# Reading a minibinder interface on a TIR domain

The target is the TIR domain of rat interleukin-1 receptor accessory protein-like 1: KDYDAYLSYTKVDPDQWNQETGEEERFALEILPDMLEKHYGYKLFIPDRDLIPTGTYIEDVARCVDQSKRLIIVMTPNYVVRRGWSIFELETRLRNMLVTGEIKVILIECSELRGIMNYQEVEALKHTIKLLTVIKWHGPKCNKLNSKFWKRLQYEM

The starting design is a 93-residue minibinder: SKRELMRRFLRFFRSYARSQARYIISILRREGRGYRRIIRWIERRLDRFTLDDIRELIELLRRSRSRSRRYLISILQDVIDFYDNYYDYIERL

In silico complex, binder last:
């Protein structure tokens, strides 16, 4: 596999920014990639940074996820609202990888998600994934070097 | 088959569009009472919320004074982009 993980995250619209969403986005775009790549030495595929269009968008994402050992989803309320996981259910190869356990999914939950519209679809997604780990990010204090969050994530990688 | 894949996609798309339209209603209601006309327009179409309805709703939101209108429009644009991307995917099969 060319990559240790594919990182799935949905950026927050600037109009919806607040301190909480800002800390979540900083975690997803800066802190998590820096820790995994620079501190732990993993090779990440980050779509906004690394995707080179060669076909349809769906085909390109499917190829890059297929080249990765793991799928990491940074699941924020915004990710749920925008159904950021939809491509993984819709593309046949990706869905088969989730169902069979060919790819390990690490789901990082950044907020309490149970009350969000579409949450029942998140539960359906979780039941579809054969090899799933859920890790909770409780806020910026989780970012500290050697926190329980990083120990858990490194163990699950 | 390609035809069966398209049927499943369209069923999925209808559910997705309806869900986002309901979310938009909830945001507009939270914002205030000035959006009853838009909300009723959406509610009348929820059972058959088409791609053309999505485009019309974007225009209704653009003309509105909603503080959330850019955000709500972006949600609807995501739905359109999803449809277009999947159409391209099926076409290549």
């Amino acid at each position: 596999k060319d990559y240790d993980a594919y990182l799935s995250y949905t950026k927050v619209d600037p109009d919806q920014w607040n301190q909480e969403t800002g800390e979540e986005e900083r975690f997803a775009l800066e802190i998590l990639p820096d820790m995994l790549e620079k501190h732990y030495g993993y090779k990440l595929f980050i779509p906004d940074r690394d995707l080179i269009p060669t076909g349809t968008y769906i085909e390109d994402v499917a190829r890059c996820v297929d080249q990765s050992k793991r799928l990491i989803i940074v699941m924020t309320p915004n990710y749920v609202v925008r159904r950021g996981w939809s491509i993984f259910e819709l593309e046949t190869r990706l869905r088969n990888m989730l169902v069979t356990g060919e790819i390990k999914v690490i789901l990082i939950e950044c907020s309490e998600l149970r009350g969000i519209m579409n949450y029942q679809e998140v539960e359906a997604l979780k039941h579809t994934i054969k090899l799933l780990t859920v890790i909770k990010w409780h806020g910026p204090k989780c970012n500290k070097l050697n926190s329980k969050f990083w120990k858990r994530l490194q163990y699950e990688m | 088959s390609k035809r069966e894949l398209m049927r499943r996609f369209l069923r999925f798309f209808r559910s997705y569009a309806r869900s986002q339209a309901r979310y938009i209603i909830s945001i507009l209601r939270r914002e205030g009472r000035g959006y009853r006309r838009i909300i009723r327009w959406i509610e009348r179409r929820l059972d058959r919320f088409t791609l053309d309805d999505i485009r019309e709703l974007i225009e209704l939101l653009r003309r509105s004074r909603s503080r959330s209108r850019r955000y709500l429009i972006s949600i609807l644009q995501d739905v359109i982009d999803f449809y277009d991307n999947y159409y391209d995917y099926i076409e290549r099969l």

Binder helix 1 lies against the target's Val81, Arg83, Ser86, Leu90, Met117 and Asn118. Binder helix 4 runs from a polar patch, made of target Asp13, Asp15, Gln16 and Arg82, across the hydrophobic target residues Leu90 and Ile58, to an acidic edge at target Glu59 and Glu91.

All structures and effects here are computed predictions about the interface, not measurements. Every mutation is in the binder, and each mutant is compared with the parent sequence, meaning the best design so far.

## Polar contacts and the acidic edge

If the mutant with Ser74→Arg and Asn85→Tyr were made, would it lose grip on the target?

Result: Yes, its predicted grip loosens greatly. In the parent sequence, Ser74 hydrogen-bonds to target Asp13 and Arg82, while Asn85 rests on target Tyr57. The mutant cannot be placed reliably on the target. Both new side chains are much larger, so crowding is plausible, but either could be responsible.

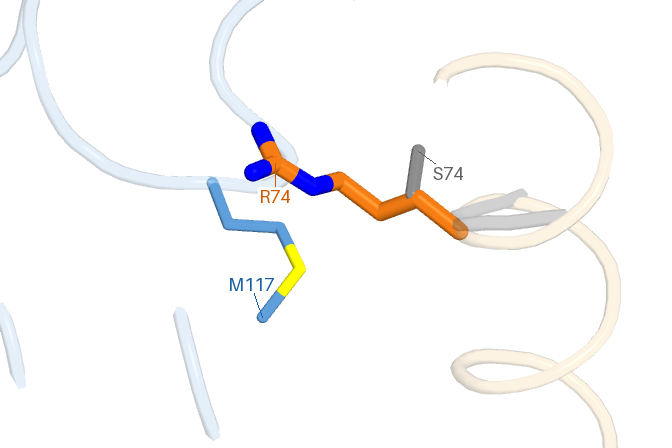
Ser74→Arg with target Met117, the old binder overlaid on the new pose; the old side chain is gray, the new one orange and the target blue. Here and below, any dashes link polar atoms that lie close in one sampled model; the text counts only contacts that most of the models share.

Is the mutant with Ser19→Val and Arg70→Tyr predicted to bind less well than the parent sequence?

Result: Yes, weaker binding is predicted. Val19 exchanges serine's hydrogen bond to target Asn118 for contact with target Glu121. Tyr70 only grazes target Asp15, where arginine forms a salt bridge. Losing either polar interaction may contribute, as may the loss of binder Tyr89's hydrogen bond to target Glu91.

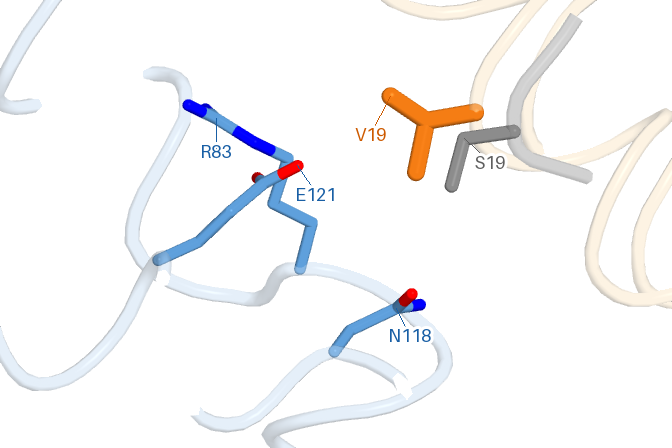
Ser19→Val with target Arg83, Asn118 and Glu121.

Does Tyr89→Ile reduce the binder's affinity for the target?

Result: Yes, predicted affinity falls sharply. Tyr89 lies against target Ile58, Glu59 and Glu91 and hydrogen-bonds to the last. With isoleucine, no dependable binding arrangement emerges. A short, branched hydrocarbon probably cannot replace a broad ring that carries a hydroxyl out to the acidic edge.

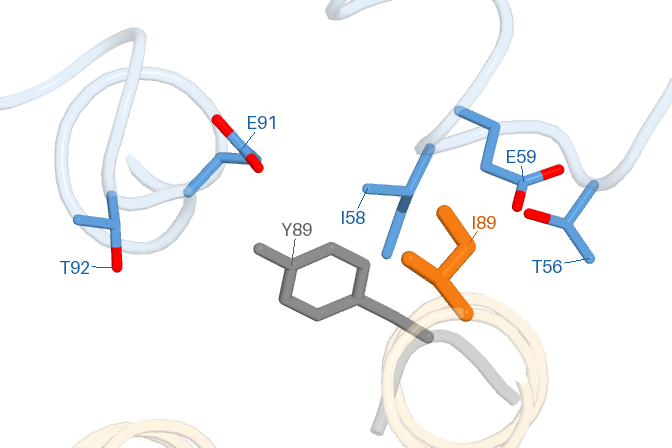
Tyr89→Ile with target Thr56, Ile58, Glu59, Glu91 and Thr92.

Does Ser74→Ala with Asn85→Thr leave binding intact?

Result: No, modelled binding is severely impaired. The binder's placement becomes too uncertain to read new contacts. Alanine lacks the hydroxyl that serine offers target Asp13 and Arg82, and threonine, branched close to the backbone, may suit the helix poorly beside target Tyr57. We cannot separate these explanations.

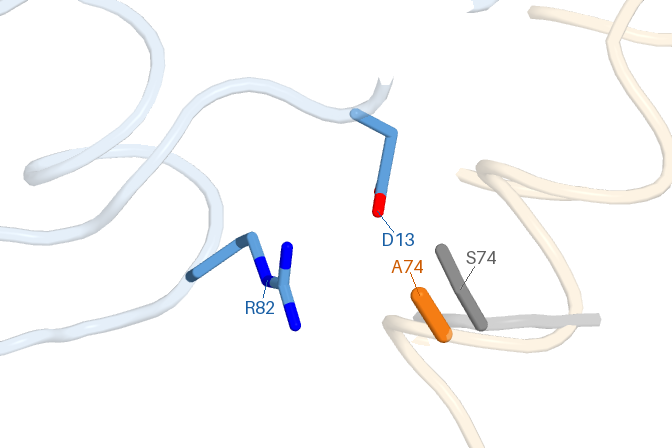
Ser74→Ala with target Asp13 and Arg82.

## Around the target's Val81, Arg82 and Arg83

Does the mutant with Tyr16→Asp and Phe82→Trp gain or lose affinity?

Result: It loses predicted affinity. Asp16 keeps tyrosine's contact with target Arg83 and adds a salt bridge. Trp82 keeps phenylalanine's contacts with target Ser86 and Leu90 and also reaches target Ile58 and Ile87. However, binder Ser19 loses its bond to target Asn118, and binder Asn85 leaves target Tyr57. The local gains may come at the expense of fit elsewhere.

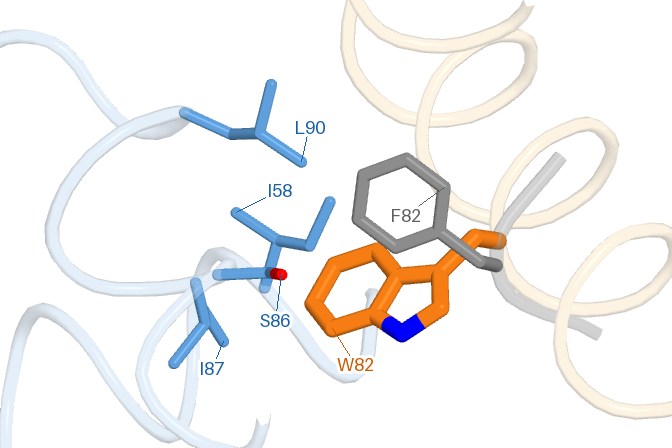
Phe82→Trp with target Ile58, Ser86, Ile87 and Leu90.

If we combined Tyr23→Ile and Ser74→Asp, would the binder lose grip?

Result: No, its computed grip stays about the same. Ile23 covers target Val81 and Met117 as tyrosine does. Asp74 gives up serine's hydrogen bonds and brings a negative charge close to target Asp13. A new salt bridge from binder Arg70 to that same aspartate may offset the repulsion.

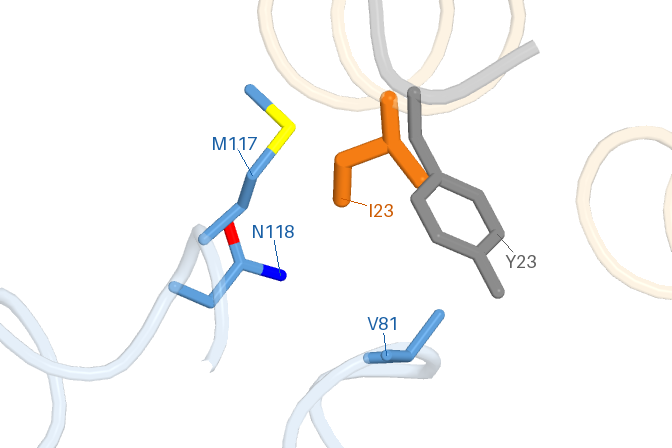
Tyr23→Ile with target Val81, Met117 and Asn118.

Should we expect the Gln20→Val mutant to bind less well than the parent sequence?

Result: Yes, weaker binding is expected. Gln20 hydrogen-bonds to the backbone of target Val81, whereas valine finds no lasting partner. Other contacts shift in both directions, but the simplest inference is that this position needs glutamine's reach and polar tip.

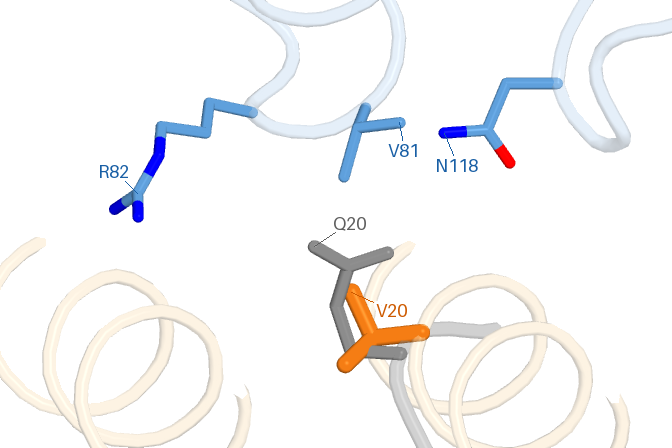
Gln20→Val with target Val81, Arg82 and Asn118.

Does Ser19→Asp with Asn85→Met reduce affinity?

Result: No, predicted affinity seems steady. Asp19 replaces the hydrogen bond to target Asn118 with a salt bridge to target Arg83 and contact with target Met117. Met85 stays on target Tyr57 and extends to target Ile58. Meanwhile, binder Arg92 loses its salt bridge to target Glu59, so gains and losses may cancel.

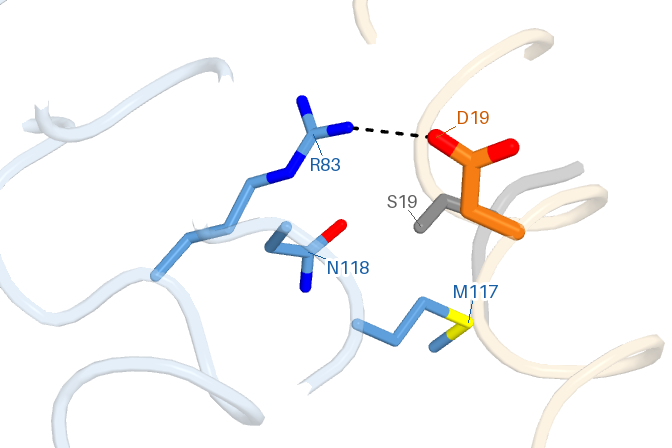
Ser19→Asp with target Arg83, Met117 and Asn118.

## The rims near target Thr56 and Asn118

Do Tyr87→Arg and Asp88→Arg together leave binding intact?

Result: Yes, and predicted binding improves. Neither the old nor the new residue at position 87 holds a target contact, and position 88 only brushes target Thr56 in both designs. Binder Arg92 settles against target Glu59, while binder Asn85 slips from target Tyr57. These contacts explain little, though added positive charge may complement the acidic edge from a distance. Both mutations enter the parent sequence.

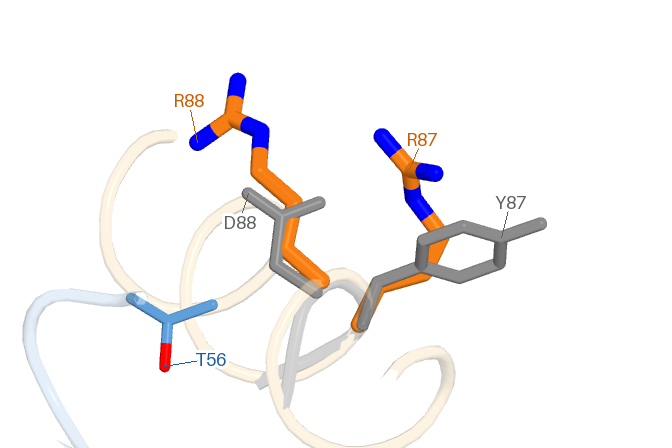
Tyr87→Arg and Asp88→Arg with target Thr56.

Does the Ser19→Gly mutant gain or lose affinity?

Result: It gains slightly in the prediction. In the current parent sequence, Ser19 only skims target Met117, Asn118 and Glu121, and glycine is similarly peripheral beside target Arg83, Met117 and Asn118. Elsewhere, binder Phe82 gains contact with target Ile87, while binder Tyr86 loses a hydrogen bond to the backbone of target Leu90. No clear cause stands out. Gly19 is carried forward.

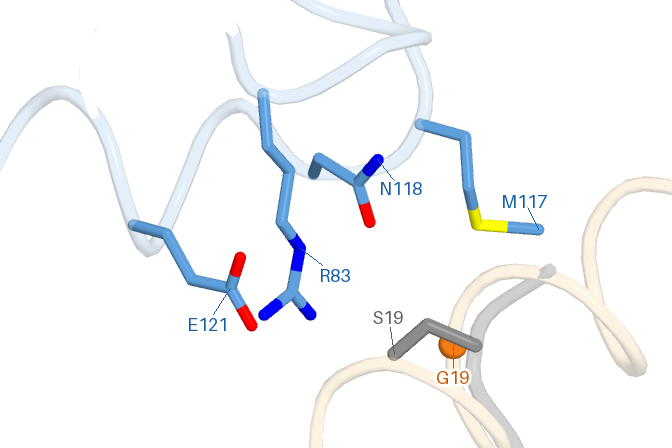
Ser19→Gly with target Arg83, Met117, Asn118 and Glu121.

If the Tyr89→Lys mutant were made, would its grip loosen?

Result: Yes, the modelled grip is far weaker. No trustworthy pose replaces the one in which tyrosine meets target Ile58, Glu59 and Glu91. Lysine might seem a natural partner for glutamates, but this result and the isoleucine mutant suggest that neither charge nor hydrophobicity alone substitutes for tyrosine's shape and hydroxyl.

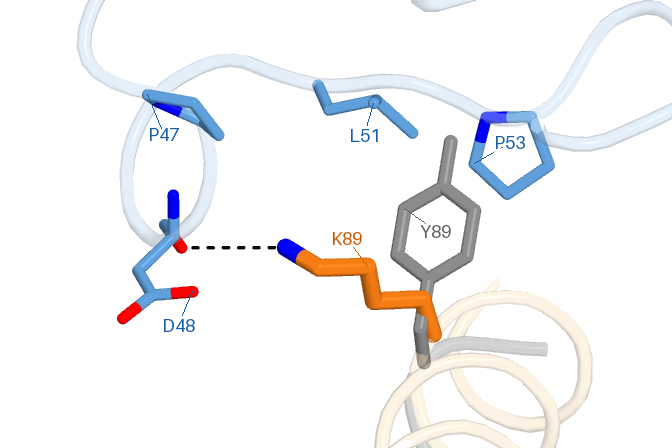
Tyr89→Lys with target Pro47, Asp48, Leu51 and Pro53, the old binder overlaid on the new pose.

Is weaker binding predicted for Ile54→Val with Asn85→Asp?

Result: No, better binding is predicted. Binder position 54, on helix 3, has no persistent target contact before or after. Asn85 lightly touches target Tyr57 and Ile58, whereas Asp85 nestles against them and target Thr56, hydrogen-bonding to the Tyr57 and Ile58 backbone. A carboxylate is a good acceptor for backbone NH groups, which offers a plausible explanation, although neither mutation is tested alone. Both join the parent sequence.

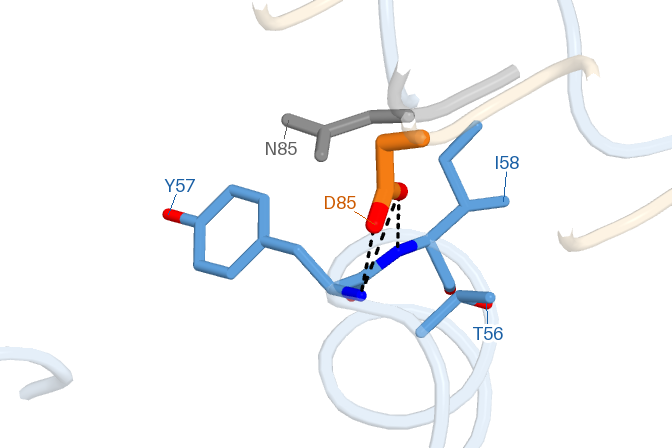
Asn85→Asp with target Thr56, Tyr57 and Ile58.

## The binder's tyrosines and their polar neighbors

Does Tyr16→Glu with Tyr86→Phe reduce affinity?

Result: Yes, computed affinity drops steeply. Glu16 stays on target Arg83, adds a salt bridge to it and reaches target Trp85. Phe86 retains tyrosine's contacts with target Ile58 and Leu90. Binder Ser74 loses its bond to target Asp13 and binder Phe82 leaves target Ser86, but this hardly explains so large a drop. Both mutants with an acid at position 16 fare worse, though each carries a second mutation.

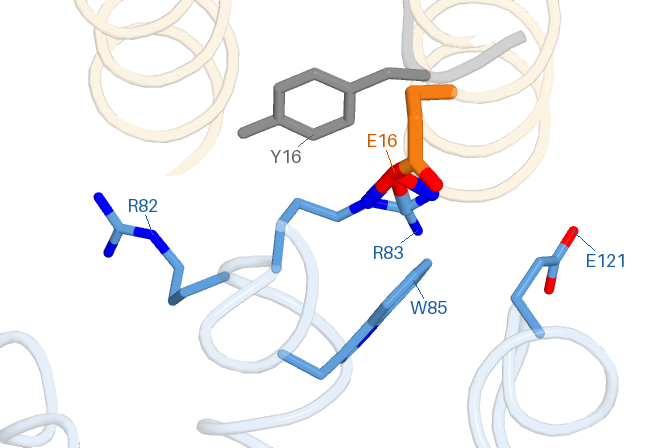
Tyr16→Glu with target Arg82, Arg83, Trp85 and Glu121.

Does Tyr23→Ile on its own leave binding intact?

Result: Yes, predicted binding is essentially untouched. Isoleucine keeps tyrosine's contact with target Val81 and adds target Met117, while binder Phe82 loses touch with target Ser86. This patch seems to accept a hydrophobic side chain with or without a ring. The parent sequence keeps Tyr23.

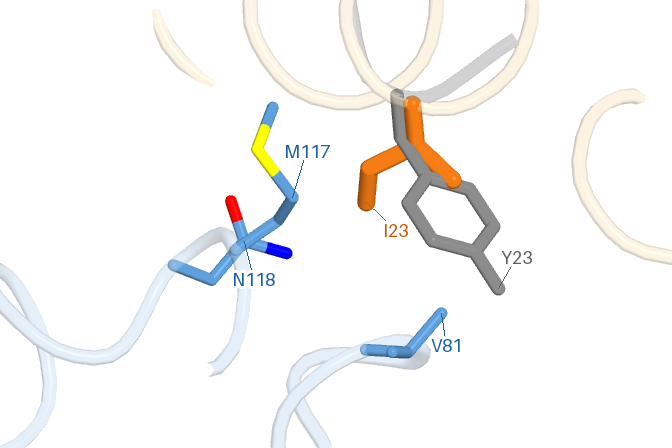
Tyr23→Ile beside target Val81, Met117 and Asn118.

Is affinity gained or lost with Ser74→Asn?

Result: Neither; modelled affinity is about unchanged. Asparagine preserves the hydrogen bond to target Asp13 but not serine's bonding to target Arg82. Binder Ile75 now leans on that arginine, perhaps compensating. Ser74 stays.

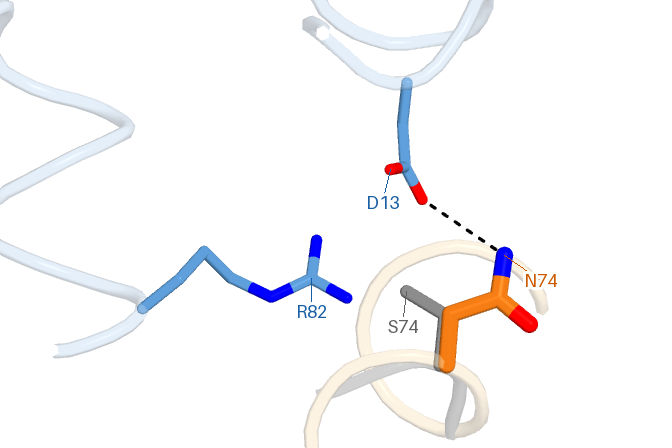
Ser74→Asn with target Asp13 and Arg82.

If Tyr89→His and Arg92→Tyr were made together, would the binder lose grip?

Result: Yes, its grip is predicted to loosen. His89 still meets target Ile58 and Glu59 and hydrogen-bonds to the latter, but lacks tyrosine's contacts with target Thr56 and Glu91. Tyr92 rests on target Thr56 in place of arginine's salt bridge to target Glu59. The shorter ring, the lost charge or both may be responsible, and neither mutation is kept.

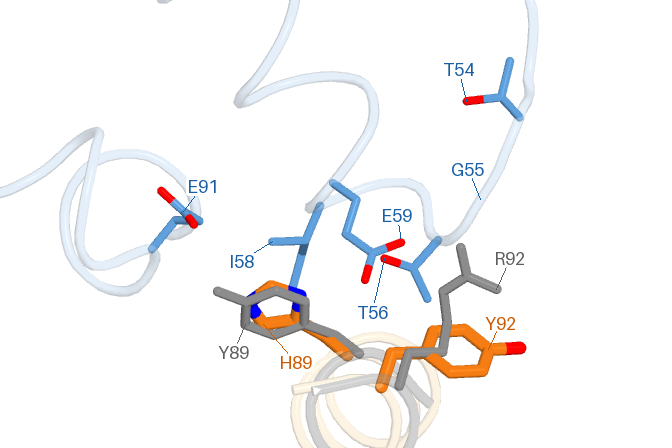
Tyr89→His and Arg92→Tyr with target Thr56, Ile58, Glu59 and Glu91.

## The whole interface

The best design carries Ser19→Gly, Ile54→Val, Asn85→Asp, Tyr87→Arg and Asp88→Arg, and is predicted to bind far better than the starting design.

Its sequence is: SKRELMRRFLRFFRSYARGQARYIISILRREGRGYRRIIRWIERRLDRFTLDDVRELIELLRRSRSRSRRYLISILQDVIDFYDDYRRYIERL

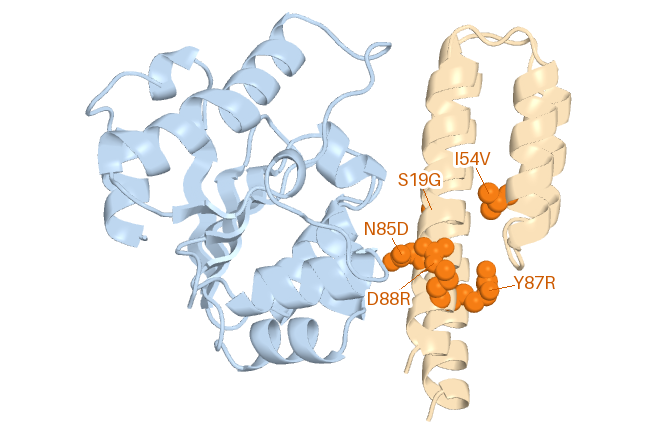
The final complex, with the target pale blue, the binder pale orange and side chains that differ from the start as orange spheres.

What, then, does this target want? On binder helix 4, the predictions favor Tyr89 spanning target Ile58 and the acidic edge, with Phe82 and Tyr86 covering the surface around target Leu90. The best design surrounds these rings with polar partners: Asp85 for the backbone of target Tyr57 and Ile58, Asp78 for target Arg82, and Arg92 for target Glu59. Arginines at binder positions 87 and 88 are favored as a pair, and position 74 appears to accept several small polar side chains.

On binder helix 1, the predictions favor Gln20 reaching the backbone of target Val81 and Tyr16 lying on target Arg83. Position 23 takes tyrosine or isoleucine, and glycine has a slight advantage at 19.

They argue most directly against isoleucine or lysine at binder position 89 and valine at 20. Paired mutations also cast suspicion on acids at 16, arginine or alanine at 74, and tyrosine or threonine at 85. An added salt bridge or a larger ring does not by itself promise better predicted binding, so judge each by what happens across the whole interface.